Scientist: The target is a Transposase Tn5 dimerisation domain-containing protein from Betaproteobacteria.

Target sequence: MQLDSYAKLERAIALYLVVAWRIGHLMRLGRTHPELDAGIAFAPDEIRVAYALHGKRPPSKPKVNQVLRLIAMLGGFIGRKGDGESGVKSIWLGLQKIRTVIQALPLIEAGNAGGVV

Starting minibinder: DEEDEEFLERAEEIIERAKELLPDIIELYNNSDDPELKELYSQIIDNLEMIIRMSKVLYDKVEEYDDDFVEEELDDYEEYLERFQDMLDIFQ

Predicted structure:
């Protein structure tokens, strides 16, 4: 491995460790405190988008496990018995979809507002 | 009680440190032309903002949670901020 390639790998690892922190944190909360109010672990926009992408409105007091399940399903977790595993990959992909929607909505709305006749 | 006082001080310090780090990651985001890097930087910005939000919730409602839970959350946030600083040191 060339020295320059090793330095790039070190930077990539450091970056992904910081990015991945949230997935580990959410999985721990889902395991140890599934009935906590989802608002401690998720921003309001994240909760609304997670439910909206499933064609739903959030309940008045959504729980951590409810939102995590919605996110995992967006990332490919099917939720059948025996699937028991909704690992890091499903939650990561589900969160990326939610973030994409949150990032895109203001841009779409600004373009529409600027073009309204 | 004195344990709550310690938790409140830790939560305040976490909020301050996270806010001090935000400009550094926002600059990385703004200066990048690579869409994949911008996405990762955006996730890191969200993680810091989430830590600020969660620390404020714990600060405002410390008595509503188990001491063990609060301590575990604050430990996790402090570890994250250390990892974040380590990342910035590598990137310089």
């Amino acid at each position: 491995m060339q020295l320059d390639s090793y330095a790039k790998l070190e930077r990539a690892i450091a970056l992904y460790l910081v990015v991945a922190w949230r997935i580990g944190h959410l999985m721990r909360l889902g395991r140890t405190h599934p009935e906590l109010d989802a608002g401690i672990a998720f921003a309001p926009d994240e909760i609304r988008v997670a439910y909206a992408l499933h064609g739903k409105r959030p309940p008045s007091k959504p729980k951590v496990n409810q939102v995590l399940r919605l996110i995992a399903m967006l990332g490919g977790f099917i939720g059948r018995k025996g699937d028991g595993e909704s690992g890091v990959k499903s939650i990561w992909l589900g969160l990326q979809k939610i973030r994409t929607v949150i990032q895109a909505l203001p841009l779409i709305e600004a373009g529409n507002a600027g073009g309204v006749v | 009680d004195e344990e709550d006082e310690e938790f409140l001080e830790r939560a305040e310090e976490i909020i301050e440190r996270a806010k001090e780090l935000l400009p550094d990651i926002i600059e990385l985001y703004n200066n990048s032309d690579d869409p994949e890097l911008k996405e990762l930087y955006s996730q890191i910005i969200d993680n810091l903002e989430m830590i600020i939000r969660m620390s404020k919730v714990l600060y405002d409602k410390v008595e509503e949670y188990d001491d063990d839970f609060v301590e575990e959350e604050l430990d996790d946030y402090e570890e994250y901020l250390e990892r974040f600083q380590d990342m910035l040191d590598i990137f310089q």

Colleague: All structures and changes in binding discussed here are computed predictions, unconfirmed by measurement.

Scientist: What do the binder edits D46S, E73R and F84M do together?

Colleague: The mutant underperforms the starting design in silico. In helix 2, D46S loses a salt bridge to target R99. In helix 3, E73R gives up target H25 and replaces a salt bridge to target R28 with a like charge, while M84 gains packing against target V18. Poorer charge pairing may outweigh that gain.

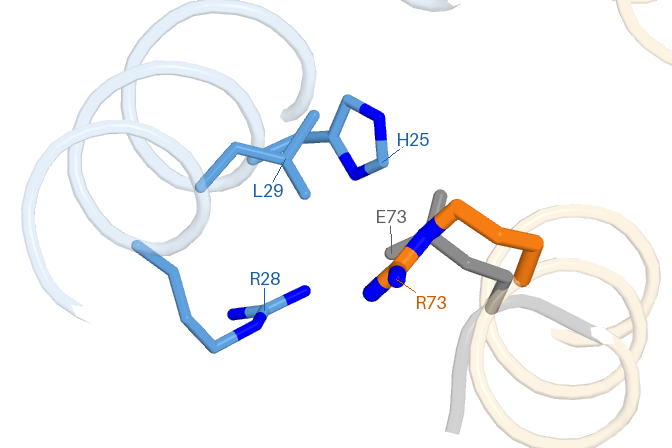
E73R, with the old side chain gray, the new one orange and target H25, R28 and L29 blue. These views use one predicted model apiece and draw its polar contacts as dashes; the description keeps to bonds found in a majority of the models.

Scientist: What about M54L, in helix 2?

Colleague: It underperforms by a wide margin in silico. Binder M54 rests against target H25 and I40, and with leucine no reliable complex is predicted. The shorter, branched side chain may fit poorly where flexible methionine can reach.

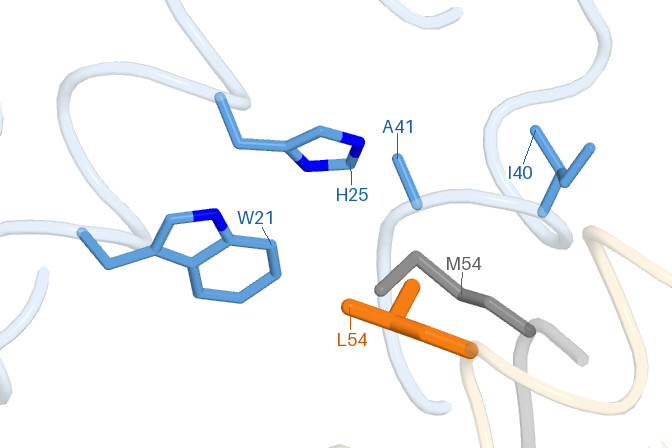
M54L laid onto the earlier pose, with target W21, H25, I40 and A41.

Scientist: And E73V, D76T and F91Y, along helix 3?

Colleague: In silico, these underperform badly. Both salt bridges to target R28 disappear: V73 has no stable partner, and T76 meets target W21 instead. Y91 keeps target R11 but loses L15. Lost charge pairing and lost hydrophobic contact could both contribute.

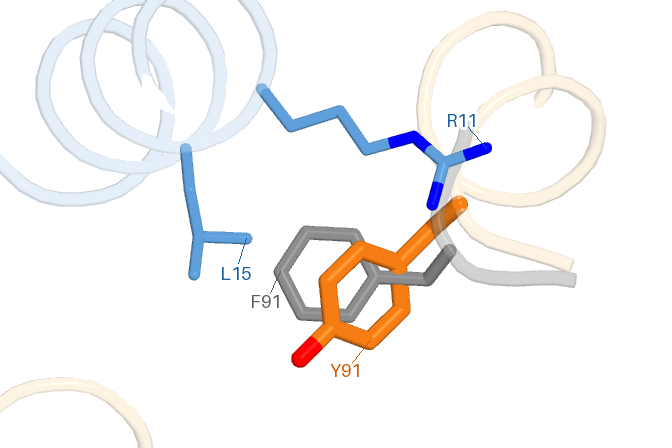
F91Y beside target R11 and L15.

Scientist: How do Y65F, F69L and E73K fare?

Colleague: They underperform heavily in silico. Binder F65, in the loop before helix 3, loses target L36, and the smaller L69 loses target L29 and I40. K73 retains target H25 but not the R28 salt bridge. Thinner coverage of this hydrophobic patch is one plausible cause.

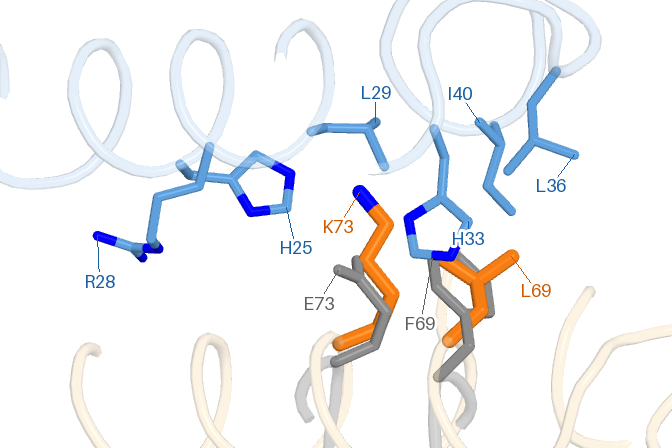
F69L and E73K with target H25, R28, L29, H33, L36 and I40.

Scientist: What happens with Y80M, in helix 3?

Colleague: It underperforms in silico. Methionine touches target V18 and W21 just as tyrosine does, though hydrogen bonds to target R99 and G39 are lost elsewhere. A flat ring may suit this surface better than a flexible chain.

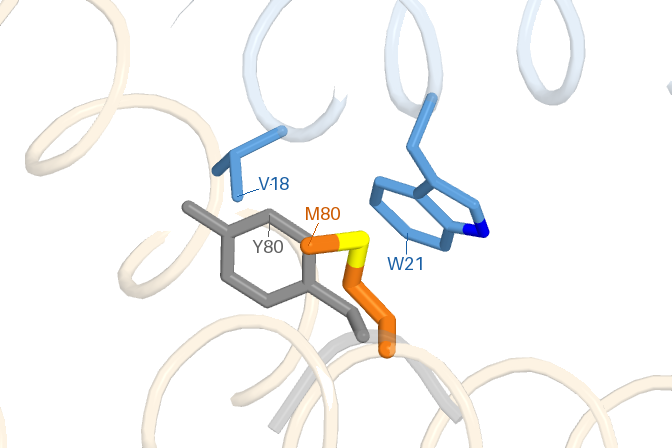
Y80M beside target V18 and W21.

Scientist: And R53Y, in helix 2?

Colleague: This mutant greatly underperforms in silico and cannot be placed reliably on the target. Binder R53 hydrogen-bonds to the backbone of target G39 and F42. Tyrosine probably cannot reproduce arginine's reach and spread of donors.

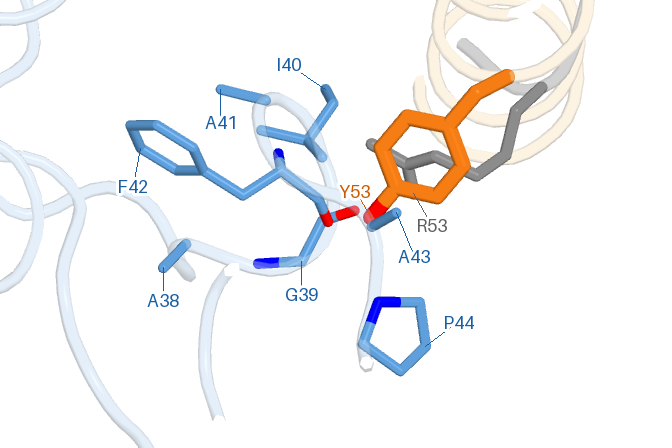
R53Y laid onto the earlier pose, with target residues A38 through P44.

Scientist: What comes of I44T, I51V and Y65F?

Colleague: They roughly match the starting design in silico, and are not kept. In helix 2, T44 retains target V18 and V19 but loses L15, and V51 still meets target W21. Binder F65 only grazes target L36. This much trimming seems tolerated.

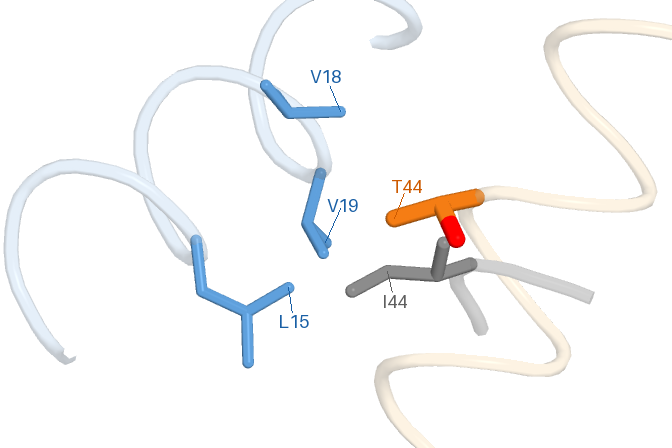
I44T with target L15, V18 and V19.

Scientist: Suppose I44T and Y65F come with F84Q instead?

Colleague: Then the mutant underperforms sharply in silico, with no dependable binding mode. The previous mutant points suspicion at F84Q, although I51V also differs. Binder F84 only brushes target V18, so its contacts explain little.

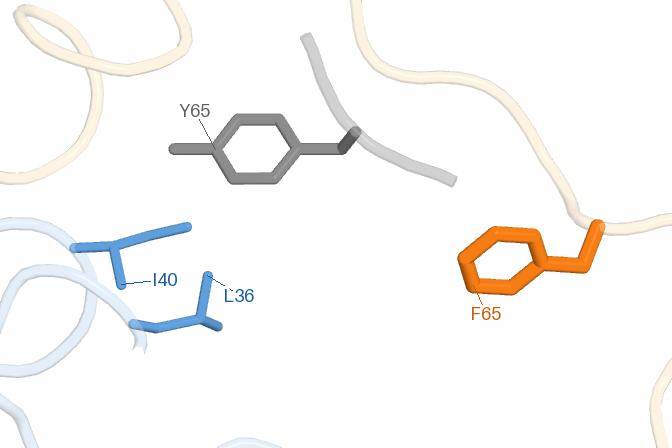
Y65F laid onto the earlier pose, with target L36 and I40.

Scientist: How about N47R, E73V and F91M?

Colleague: They underperform severely in silico, and their placement is uncertain. In the starting design, N47 in helix 2 hydrogen-bonds to the backbone of target V18 and V19, E73 engages target H25 and R28, and F91 covers target R11 and L15. Disturbing any of these could be responsible.

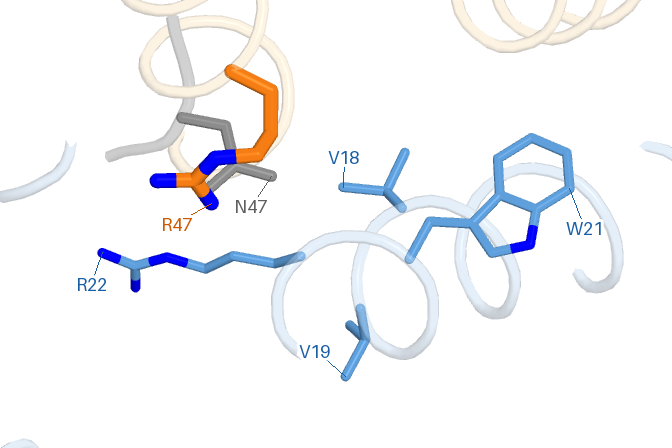
N47R with target V18, V19, W21 and R22.

Scientist: And N47W alone?

Colleague: It also underperforms by far in silico, giving no convincing complex. Asparagine's small amide reaches the target backbone, where a bulky indole probably cannot fit or make the same hydrogen bonds.

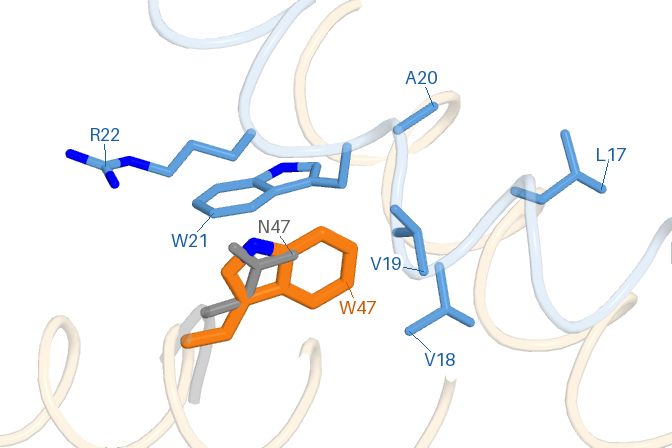
N47W laid onto the earlier pose, with target residues L17 through R22.

Scientist: What does F84H do, in helix 3?

Colleague: In silico it underperforms drastically, leaving the binding mode unresolved. Phenylalanine's faint contact with target V18 does not explain this. An effect on the binder's own helix packing is possible.

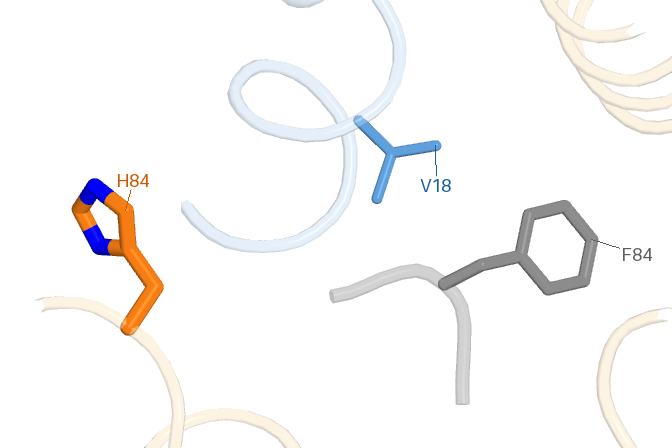
F84H laid onto the earlier pose, with target V18.

Scientist: What about Y65N, E72D and R83F?

Colleague: The combination strongly underperforms in silico, without a trustworthy pose. Binder Y65 originally covers target L36 and I40, E72 pairs with target R28, and R83 skims target V18. The shorter N65 and D72 might fall short of those partners, but no edit is isolated.

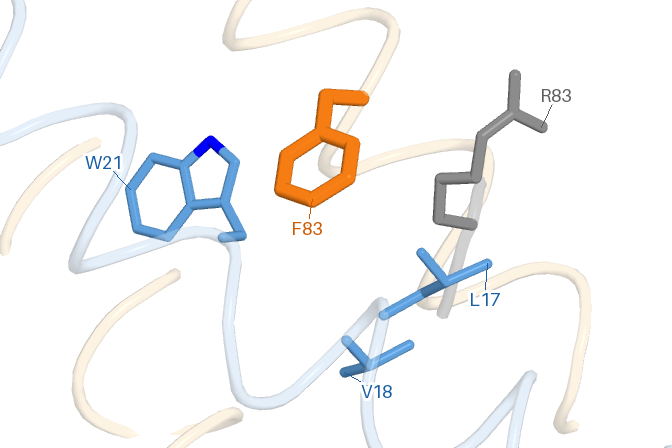
R83F laid onto the earlier pose, with target L17, V18 and W21.

Scientist: And Y80F?

Colleague: It outperforms the starting design in silico and becomes the best design so far. The ring stays against target V18 and W21. Binder M50 and D76 gain contacts with target W21, and R83 hydrogen-bonds to the backbone of target L17, while some contacts with target L15 and F42 go. Alongside Y80M, this suggests a hydrophobic site that prefers an aromatic ring without the hydroxyl.

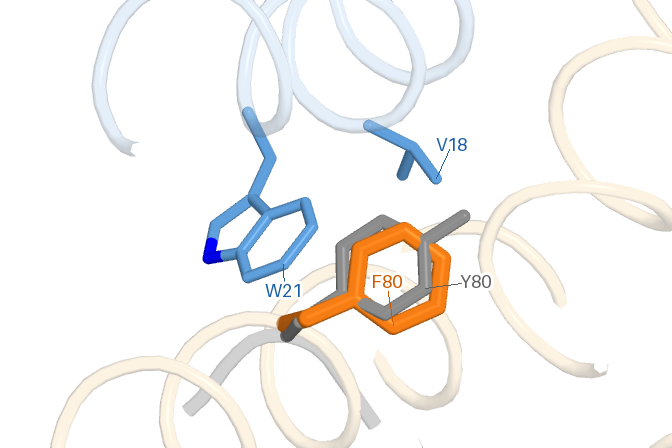
Y80F beside target V18 and W21.

Scientist: With F80 carried forward, what does R83I do?

Colleague: It underperforms the best design so far in silico. Isoleucine, in helix 3, meets target V18 but gives up arginine's packing and backbone hydrogen bond with target L17. The new nonpolar contact apparently does not compensate.

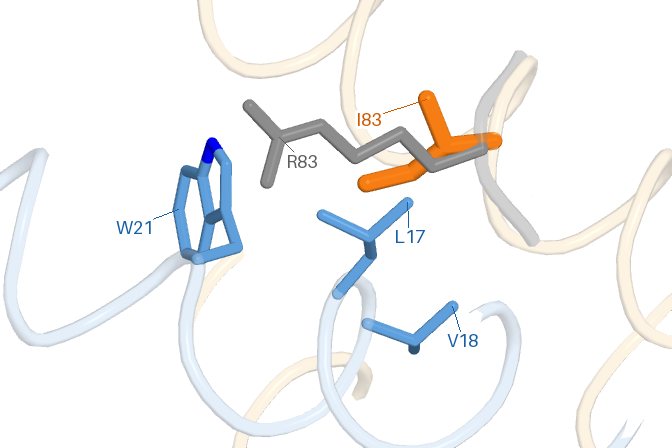
R83I with target L17, V18 and W21.

Scientist: How do M54L, D75S and M87I compare?

Colleague: They underperform by a large margin in silico. Binder L54 still touches target I40, and position 75 has no lasting contact either way. I87 keeps target A14 but loses L15 and V18. Shorter reach may matter there, though M54L was already damaging alone.

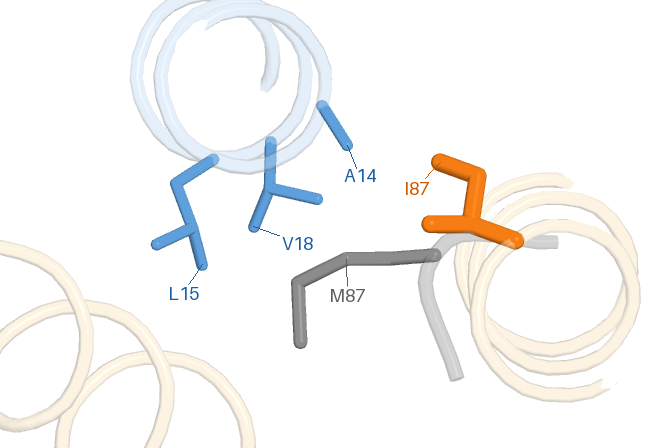
M87I with target A14, L15 and V18.

Scientist: And I44V, F69L and E73W?

Colleague: In silico, this mutant underperforms badly. Binder W73 spreads across target H25, L29, L36, I40 and A41, replacing glutamate's polar bonds. Meanwhile V44 loses target V19, and L69 loses target L29 and I40. Broad packing at one position evidently does not ensure a better interface.

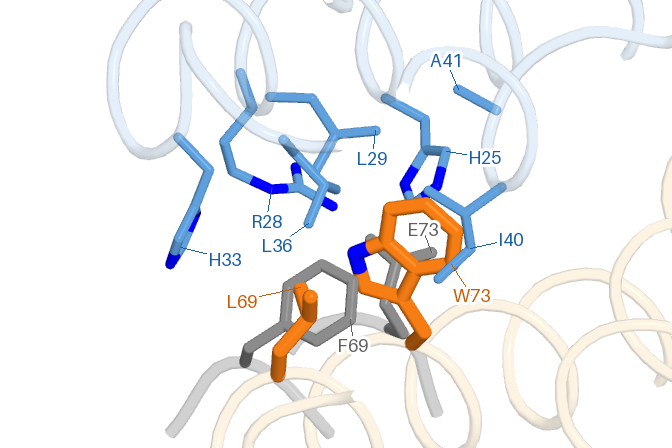
E73W and F69L with target H25, R28, L29, H33, L36, I40 and A41.

Scientist: What about E73L, F84R and F91W?

Colleague: Together they outperform the best design so far in silico, and all are carried forward. L73 lies against target H25, without glutamate's hydrogen bond or its salt bridge to target R28. R84 hardly reaches target V18, and the larger W91 adds target A14 to its R11 contact. The binder shifts, bringing its D34 and L37 to target R11 and its E39 to target L15, while its L40 and Y41 lose some packing. The benefit may come from this repositioning, and no single edit can claim it.

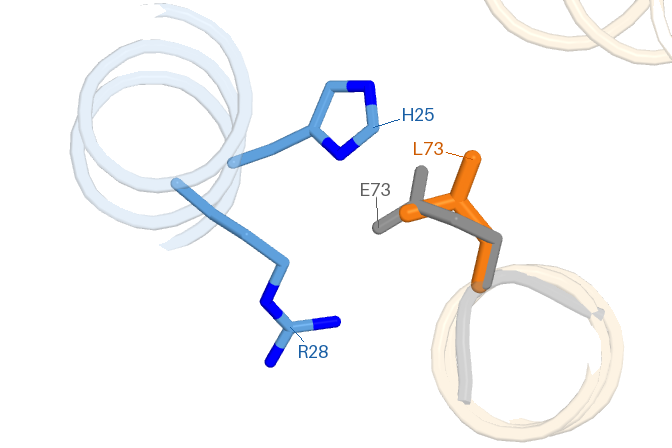
E73L with target H25 and R28, the old binder laid onto the new pose.

Scientist: From there, what do M54L, L73E and W91Y do?

Colleague: They underperform heavily in silico, and no reliable arrangement emerges. Before the edits, binder M54 contacts target L36 and I40, L73 contacts target H25, and W91 contacts target R11 and A14. Packing could suffer at any of these sites.

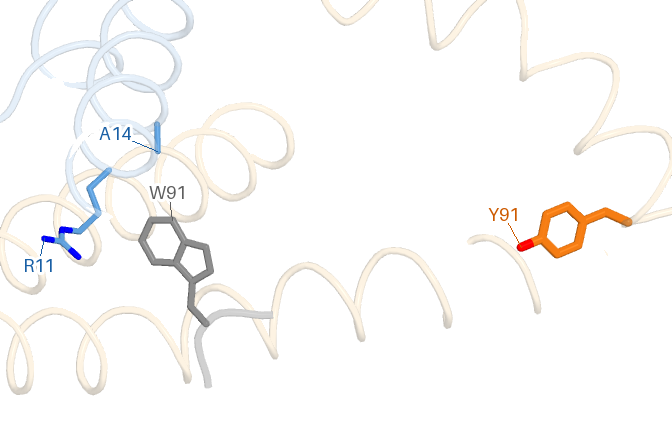
W91Y laid onto the earlier pose, with target R11 and A14.

Scientist: And L73E by itself?

Colleague: It greatly underperforms in silico, again without a credible complex. Glutamate pairs with target H25 and R28 in the starting design, yet here leucine is clearly preferred. The shifted pose may depend on nonpolar packing against H25.

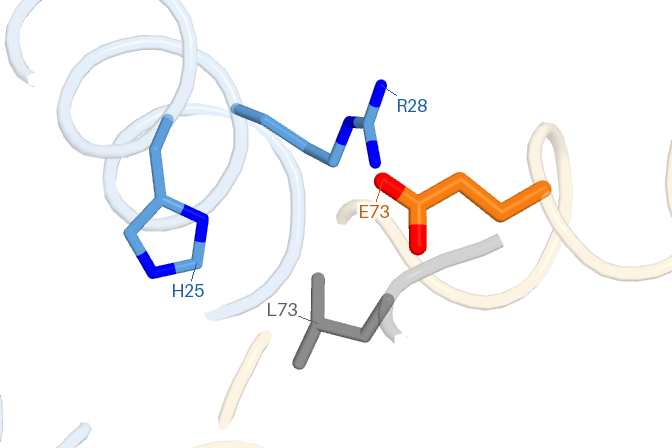
L73E laid onto the earlier pose, with target H25 and R28.

Scientist: Which design is best overall?

Colleague: The one carrying E73L, Y80F, F84R and F91W, which outperforms the start in silico and has a confidently predicted interface.

Its sequence is: DEEDEEFLERAEEIIERAKELLPDIIELYNNSDDPELKELYSQIIDNLEMIIRMSKVLYDKVEEYDDDFVEELLDDYEEFLERRQDMLDIWQ

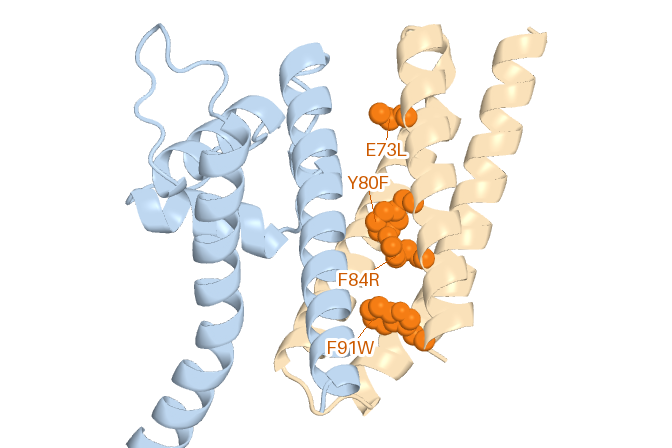
The final complex, with the target pale blue, the binder pale orange and side chains that differ from the start as orange spheres.

Scientist: So what does this target want from a binder?

Colleague: The predictions favor two helices laying hydrophobic side chains along the target, supported by polar anchors. On binder helix 2, they favor a small amide at 47 for the backbone of target V18, arginine at 53 for the backbone around target G39, and flexible methionine at 54 against target L36 and I40. Binder E39 and D46 supply acidic partners for target R99, though neither is examined alone.

On helix 3, they favor phenylalanine at 80 against target W21 and, alongside R84 and W91, leucine at 73 against target H25. Binder F69 covers target L29, T32 and H33, D76 pairs with target R28, and W91 covers target R11 and A14, but the evidence for these comes from combined edits.

The predictions argue against bulk at 47, tyrosine at 53, leucine at 54, methionine at 80, isoleucine at 83 and histidine at 84. They also disfavor returning to glutamate at 73 once the pose has shifted, despite the salt bridge it makes in the starting design.